User: The binder covers a mostly helical patch of transaldolase from Petrotoga. What does that surface offer?

Target: MIYIDSLEEKAVLLLKNSPISGLTTNPTIIKRDRNAWGFTDTIIYLQNNPGNHFIQGSVKNNNWFKRLEELLEKKEIDSKKFTIKLPWDPLLATFYIKPLKILGFKVCATAVYNLQQAYTALCAGVDYIAFYYDRMKKSNIDIEKKLLDIVNMCSKHKPELRLLGASIKDIQTANELVKLGVHDLTLPLNIAEEYLKVYFPQNDLEIFEDDFKL

Starting binder: GLDGAQATLRRAYEVFAAAVDLDDTPDALYFYSVRFVYKRAMRGDEDDLESTAESARRAREYALEDERHPDASRRVVSAFEEVLPELEERRGR

Backbone model:
Amino acid sequence: MIYIDSLEEKAVLLLKNSPISGLTTNPTIIKRDRNAWGFTDTIIYLQNNPGNHFIQGSVKNNNWFKRLEELLEKKEIDSKKFTIKLPWDPLLATFYIKPLKILGFKVCATAVYNLQQAYTALCAGVDYIAFYYDRMKKSNIDIEKKLLDIVNMCSKHKPELRLLGASIKDIQTANELVKLGVHDLTLPLNIAEEYLKVYFPQNDLEIFEDDFKL
Amino acid sequence: GLDGAQATLRRAYEVFAAAVDLDDTPDALYFYSVRFVYKRAMRGDEDDLESTAESARRAREYALEDERHPDASRRVVSAFEEVLPELEERRGR
């Protein structure tokens, strides 16, 4: 599945007219693209747009959880449209998972950088693991081997668990993650736009469209 | 019928609410979510019936697995055992 890591108006337009599955957000993206918005403004906005969306909760306070209950009670959101991201510290985040899943949300362990974090997230019962590829790549380590270890571990232990690649800076990286078996990508808006462009060799599209008859 | 099922849910909710002492621990969120499912089930709205049944089943499953709060978990299991068959029947299974 392909997601866009943006709340810009252009991202929403692209979402409506393409095979993009939804938007992914965090507090930094909200501040960057919709600087007056908080959690509540953002989730209501996402509710009113097609797709399945990611929004980040806090692991240090519970006020957003009570807000989720209020929004669900008033039928202002549908929990099936949302995956709640939790910055993955297993000691801070684990107790949010079961309550969120009872409310009908999917849960994502985000800000994952290594196999240890991925395995503890799997044990805690998350639906998604979002890894920050650029952060992992900056270590003096074989990044492809490390990522393949995570992919293989998840496939062997819990094949329904999805891996989401984040912090992707170019198309070549996006394609490498797909080749390694990563299920989902979240792309910056400019990369998402570029990823959807197609070059047809020998004018094949133009020829097909000229030949088409009803 | 629907009146009988709502009366059953209300009694089960009252027993559960009286037995759960809410505090500020992270585990309190689990009990808040179970209470939310009870409130939705007692309301009985047709448009959220499927999601309510899914949430009730999941809450019961988690309670059966939870060894950290055995008394509260038994109350959650008992409460949803009484109402889950009714929710499933209304869904048309």
């Amino acid at each position: 599945m392909i997601y866009i890591d943006s709340l810009e108006e252009k991202a929403v337009l692209l979402l409506k007219n393409s095979p993009i599955s939804g938007l992914t957000t965090n507090p930094t993206i909200i501040k960057r693209d919709r600087n007056a918005w908080g959690f509540t403004d953002t989730i209501i906005y996402l509710q009113n747009n097609p797709g399945n969306h990611f929004i980040q909760g806090s692991v240090k306070n519970n006020n957003w959880f009570k807000r989720l209950e209020e929004l669900l009670e008033k039928k202002e959101i549908d929990s099936k449209k949302f995956t709640i991201k939790l910055p993955w510290d297993p000691l801070l985040a684990t107790f949010y998972i079961k309550p969120l899943k009872i409310l009908g949300f999917k849960v994502c362990a985000t800000a994952v950088y290594n196999l240890q974090q991925a395995y503890t997230a799997l044990c805690a019962g998350v639906d998604y693991i979002a890894f920050y590829y650029d952060r992992m790549k900056k270590s003096n380590i074989d990044i492809e081997k490390k990522l393949l270890d995570i992919v293989n571990m998840c496939s062997k232990h819990k094949p329904e668990l999805r891996l989401l690649g984040a912090s992707i800076k170019d198309i070549q990286t996006a394609n490498e993650l797909v080749k390694l078996g990563v299920h989902d990508l979240t792309l910056p808006l400019n990369i998402a736009e570029e990823y959807l462009k197609v070059y047809f060799p020998q004018n094949d599209l133009e020829i097909f469209e000229d030949d088409f008859k009803l | 019928g629907l009146d009988g099922a709502q009366a059953t849910l209300r009694r089960a909710y009252e027993v559960f609410a009286a037995a759960v002492d809410l505090d500020d621990t992270p585990d309190a969120l689990y009990f808040y979510s179970v209470r939310f499912v009870y409130k939705r089930a007692m309301r009985g709205d047709e448009d959220d019936l499927e999601s309510t049944a899914e949430s009730a089943r999941r809450a019961r499953e988690y309670a059966l697995e939870d060894e950290r709060h055995p008394d509260a978990s038994r109350r959650v299991v008992s409460a949803f055992e009484e109402v889950l068959p009714e929710l499933e029947e209304r869904r048309g299974r």

Expert: The target presents hydrophobic Phe65, Leu72, Phe95, Tyr96, Pro99, Ile102 and Leu103, bordered by glutamates and lysines. The binder covers them mainly with its second and third helices. All structures and outcomes here come from prediction, not measurement.

User: Call the best design so far the reference. How does binder serine 55 to isoleucine stack up against it?

Expert: Far behind in predicted binding. Ser55, in helix 3, hydrogen-bonds to the backbone of target Ile102. Isoleucine packs there but has no hydroxyl, so the lost bond probably matters.

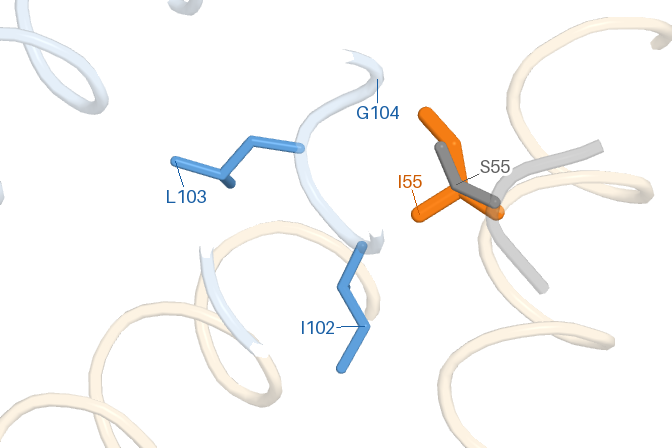
Serine 55 to isoleucine by target Ile102 and Leu103, with the old side chain gray, the new orange and target residues blue. These views use one predicted model apiece and draw its polar contacts as dashes; the description keeps to bonds found in a majority of the models.

User: What is the effect of tyrosine 32 to tryptophan with lysine 39 to arginine?

Expert: Positive for predicted affinity, and both carry forward. In helix 2, Tyr32 only grazes target Glu69, whereas the larger tryptophan lies against target Asn62, Phe65 and Lys66. Neither side chain at 39 makes steady contact. The added packing may explain the gain, but neither substitution is tested alone.

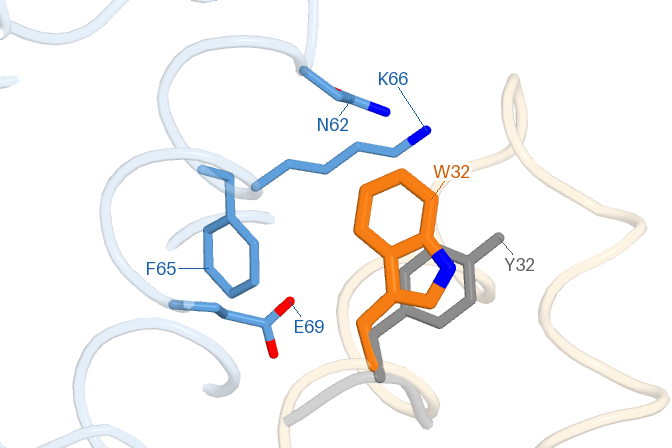
Tyrosine 32 to tryptophan near target Asn62, Phe65, Lys66 and Glu69.

User: Where does tyrosine 30 to serine land?

Expert: Far below the reference, with no reliable pose predicted. Tyr30, in helix 2, rests on target Ile102, and serine is probably too small to replace that ring.

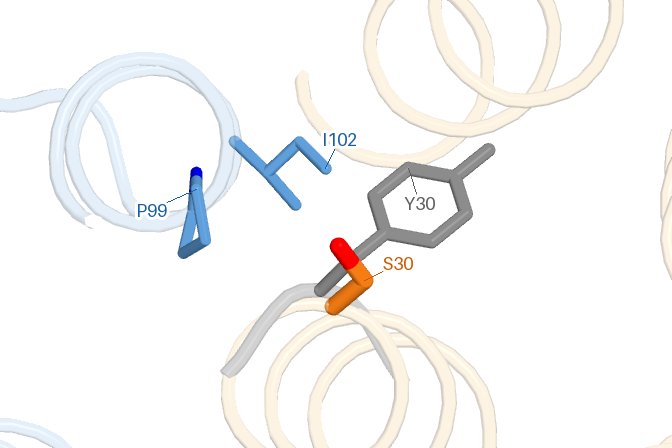
Tyrosine 30 to serine near target Pro99 and Ile102.

User: How does glutamate 65 to aspartate compare?

Expert: It is predicted to fall behind. Binder Glu65, in helix 3, just reaches target Lys98. Aspartate keeps the charge but makes no steady contact, perhaps because it is shorter.

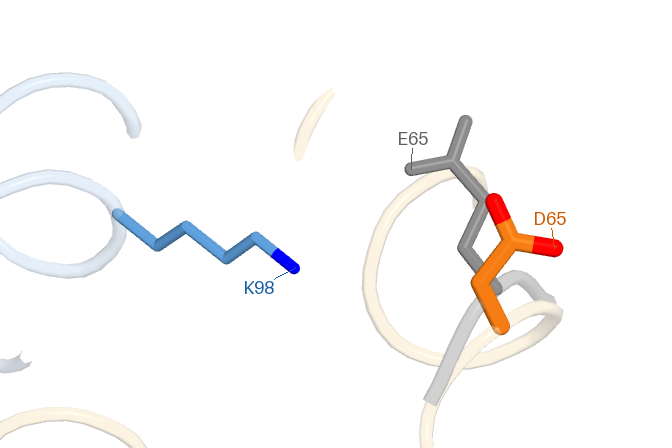
Glutamate 65 to aspartate near target Lys98.

User: What does alanine 19 to serine do to affinity?

Expert: The predicted effect is strongly positive, making this the new reference. Neither side chain at this helix 1 position steadily touches the target. Elsewhere, binder Arg35 and Arg39 gain salt bridges to target Glu69, and binder Leu29 shifts from target Asn62 to Phe95. The contacts do not show how serine brings this about.

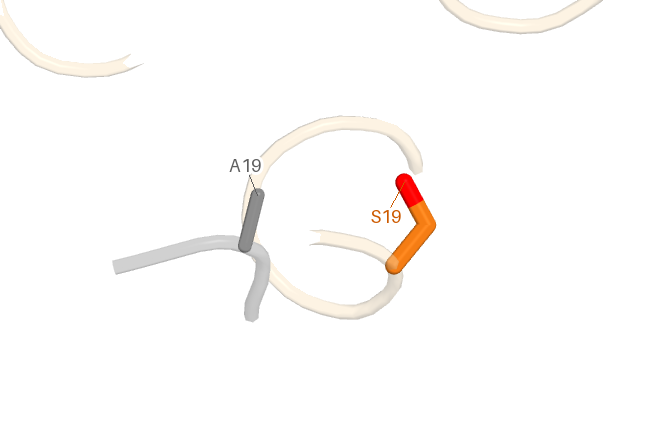
Alanine 19 to serine, with the old binder laid onto the new pose and no target residue close enough to draw.

User: Where does serine 33 to asparagine with tyrosine 62 to tryptophan land?

Expert: Far below, by prediction. Position 33, in helix 2, still touches target Pro99 and Ile102. Position 62, in helix 3, keeps those two but loses target Lys98, and binder Ala59 comes off Ile102. The larger side chains may crowd this area, though neither can be singled out.

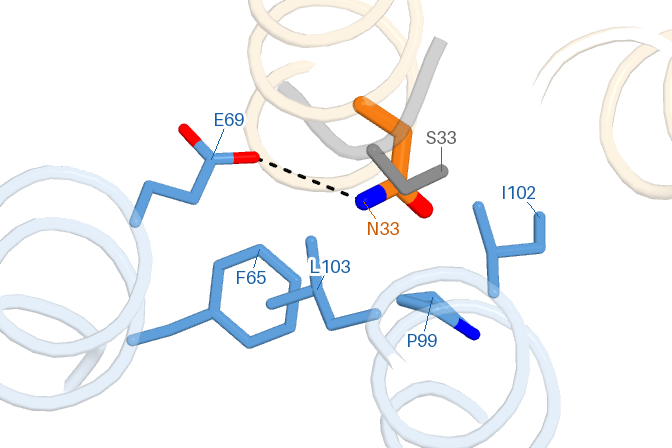
Serine 33 to asparagine near target Pro99, Ile102 and Leu103.

User: How does proline 26 to glutamate stack up?

Expert: Far behind, and the predicted pose is uncertain. Pro26, early in helix 2, sits against target Phe95. A flexible, charged side chain likely suits that aromatic ring poorly.

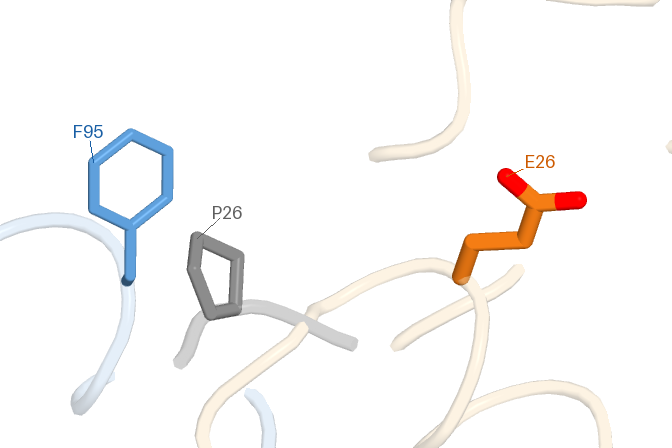
Proline 26 to glutamate near target Phe95, with the variant laid onto the earlier pose.

User: What is the effect of phenylalanine 36 to leucine?

Expert: Positive in the predictions, so leucine joins the reference. Phe36, in helix 2, contacts target Leu72 and Leu103. Leucine keeps both and adds target Glu73, suggesting that a smaller hydrophobic group fits better. Binder Asp47 also replaces Asp48 as the salt-bridge partner of target Lys75.

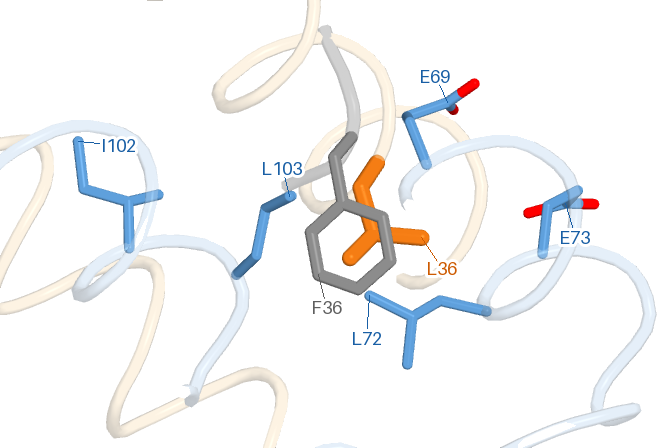
Phenylalanine 36 to leucine near target Leu72, Glu73 and Leu103.

User: Where does arginine 40 to glutamine come out?

Expert: Below the reference in predicted binding. Arg40, in helix 2, brushes target Leu72, while glutamine makes no steady contact. So faint a contact hardly explains the drop.

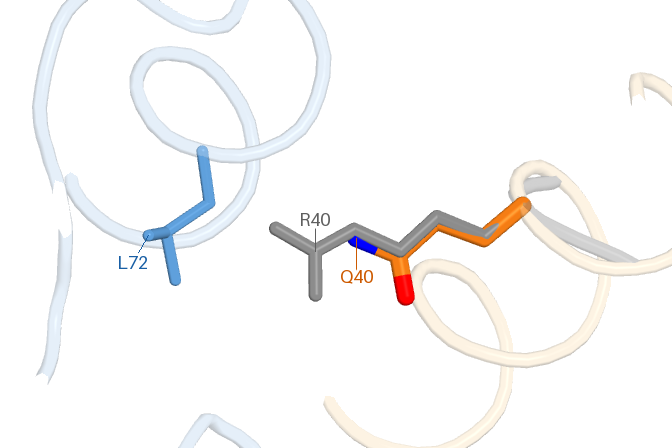
Arginine 40 to glutamine near target Leu72.

User: How does arginine 35 to leucine compare?

Expert: It is predicted to trail badly, with no trustworthy pose. Leucine cannot keep the salt bridge from helix 2 to target Glu69. That may contribute, although earlier references manage without this bridge.

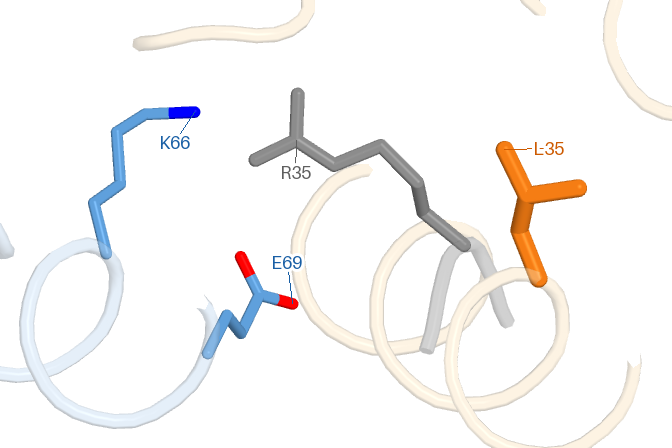
Arginine 35 to leucine near target Lys66 and Glu69.

User: What is the effect of valine 37 to tryptophan with serine 55 to glycine?

Expert: Strongly negative, as computed. Val37, in helix 2, only skims target Ile102, whereas tryptophan bonds to its backbone and packs against it and target Leu103. Glycine loses Ser55's hydrogen bond and most of its contact with Ile102. The new contacts seemingly fail to compensate, though either substitution could be responsible.

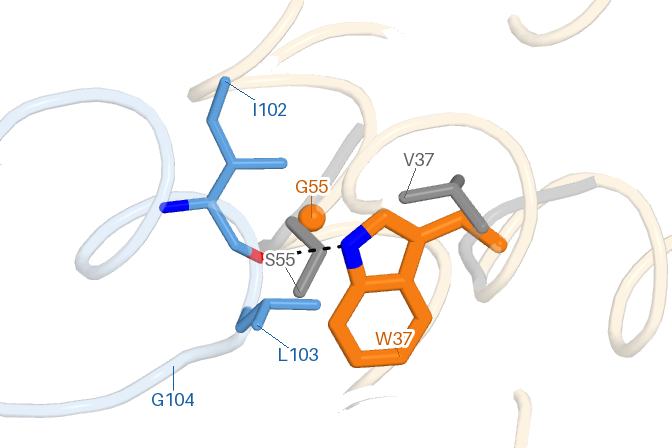
Valine 37 to tryptophan and serine 55 to glycine near target Ile102 and Leu103.

User: Where does serine 55 to leucine with arginine 68 to valine land?

Expert: Far below in the predictions. Leucine touches target Leu103 instead of bonding to Ile102, and loop position 68 has no steady contact either way. The missing hydroxyl is a likely cause, as it fits every substitution at 55.

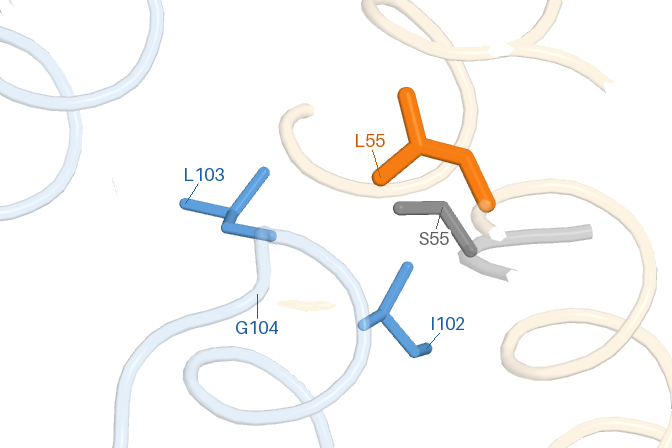
Serine 55 to leucine near target Ile102 and Leu103.

User: How does tyrosine 30 to serine with tyrosine 62 to phenylalanine stack up?

Expert: Behind, by prediction. Ser30 leaves target Ile102 and merely grazes Pro99. Phe62 keeps target Lys98 and Ile102 but loses Pro99. The drop is milder than with Ser30 alone, but the reference has changed too, so Phe62 cannot take the credit.

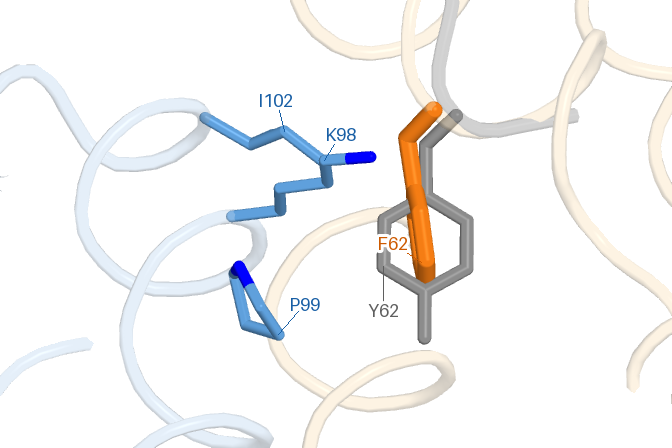
Tyrosine 62 to phenylalanine near target Lys98, Pro99 and Ile102.

User: What is the effect of leucine 29 to serine with arginine 39 to phenylalanine?

Expert: Sharply negative in the prediction, which yields no dependable pose. Leu29, in helix 2, nestles among target Phe65, Phe95, Tyr96 and Pro99, while Arg39 pairs with target Glu69. Losing either the hydrophobic bulk or the charge could account for it.

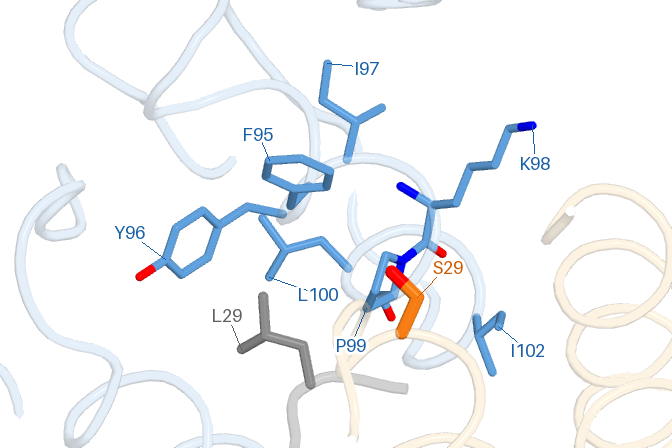
Leucine 29 to serine near target Phe95, Tyr96 and Pro99, with the variant laid onto the earlier pose.

User: Where does arginine 58 to histidine land?

Expert: On par in predicted binding, and the reference stands. Histidine, in helix 3, retains arginine's packing against target Lys101 and Ile102 but drops its hydrogen bond to the Lys101 backbone. That bond appears dispensable.

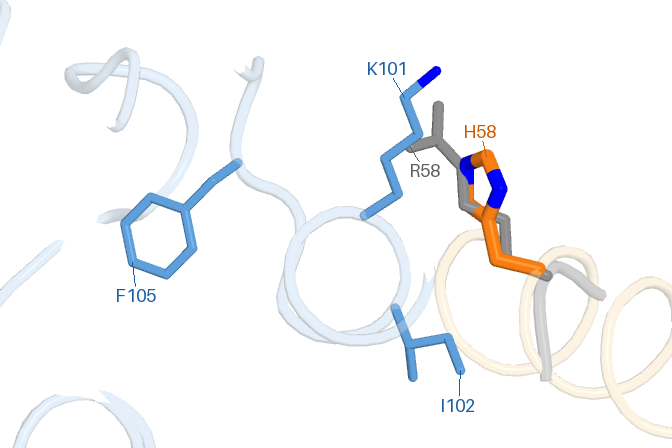
Arginine 58 to histidine near target Lys101 and Ile102.

User: How does leucine 36 to glutamine compare?

Expert: Far behind, as modelled. Glutamine keeps target Leu103 but trades Leu72 and Glu73 for Glu69. Its polar amide probably suits the two target leucines less well than leucine or phenylalanine does.

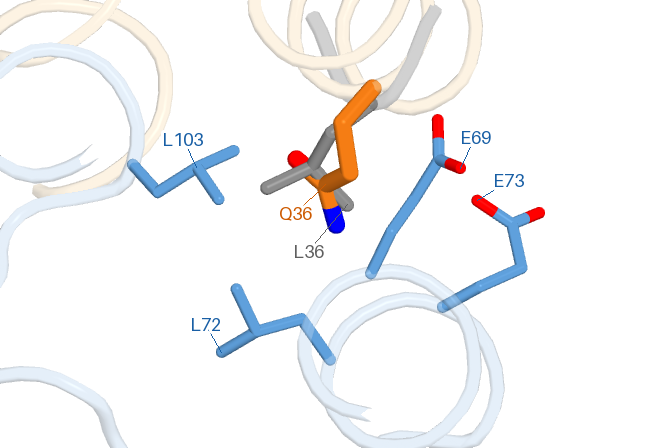
Leucine 36 to glutamine near target Glu69, Leu72, Glu73 and Leu103.

User: What does alanine 59 to serine do?

Expert: Its predicted effect is strongly negative. Ala59, in helix 3, presses on target Ile102, which serine scarcely reaches, and both binder salt bridges to target Glu69 disappear. A hydroxyl at this nonpolar contact may unsettle the wider fit.

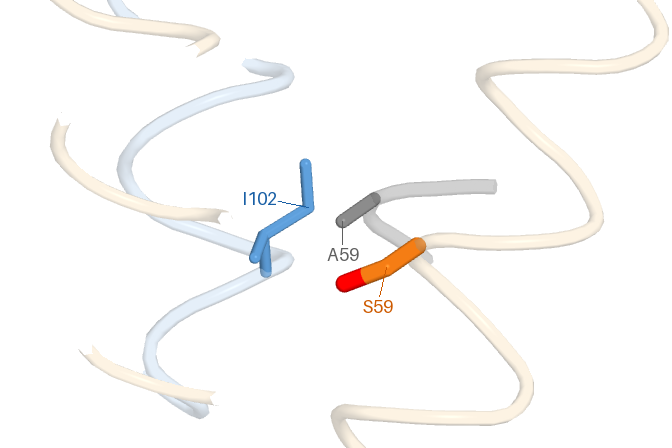
Alanine 59 to serine near target Ile102.

User: Where does tyrosine 30 to phenylalanine land?

Expert: On par by prediction, so tyrosine stays. Both pack against target Ile102. Together with the serine results, this suggests the ring matters and its hydroxyl does not.

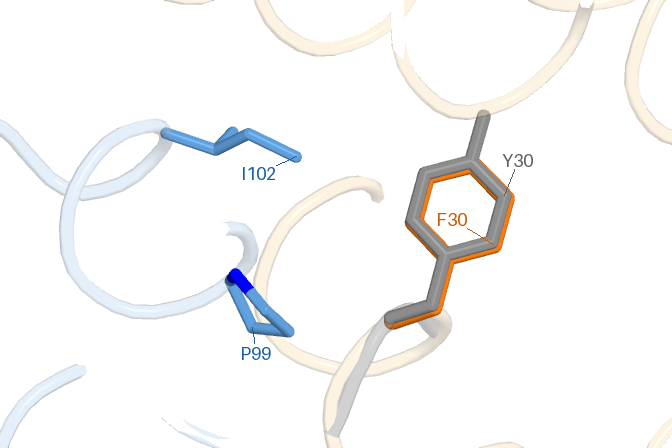
Tyrosine 30 to phenylalanine near target Pro99 and Ile102.

User: Which design is best overall?

Expert: The one combining tyrosine 32 to tryptophan, lysine 39 to arginine, alanine 19 to serine and phenylalanine 36 to leucine. It is predicted to bind far better than the start, with a confidently modelled interface.

Final binder: GLDGAQATLRRAYEVFAASVDLDDTPDALYFWSVRLVYRRAMRGDEDDLESTAESARRAREYALEDERHPDASRRVVSAFEEVLPELEERRGR

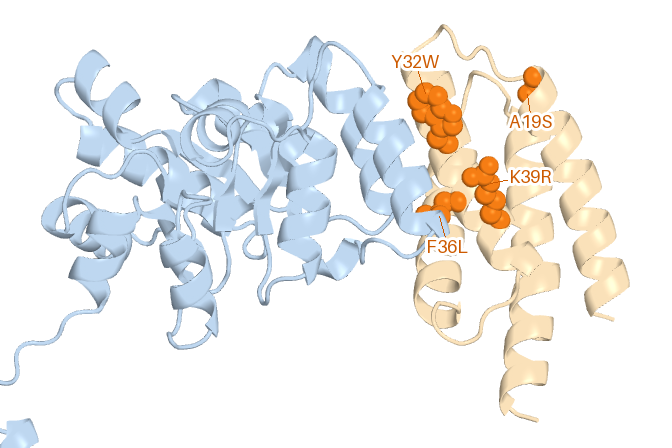
The final complex, with the target pale blue, the binder pale orange and side chains that differ from the start as orange spheres.

User: So what does this target want from a binder?

Expert: The predictions favor close hydrophobic packing from helices 2 and 3. That means binder Pro26 and Leu29 around target Phe95, Leu36 against target Leu72 and Leu103, and an aromatic ring at binder position 30 plus Ala59 against target Ile102. Binder Ser55 supplies a hydrogen bond to the Ile102 backbone, while position 58 accepts arginine or histidine.

Around that core, they favor binder Arg35 and Arg39 facing target Glu69, Trp32 by target Phe65, and Glu65 reaching target Lys98, though Trp32 and Arg39 are only tested together. Binder Ser19 and Arg40 are preferred for unclear reasons.

They argue against polar replacements at the binder's hydrophobic contacts, removing the hydroxyl at 55 or the charge at 35, and enlarging 33 and 62 together.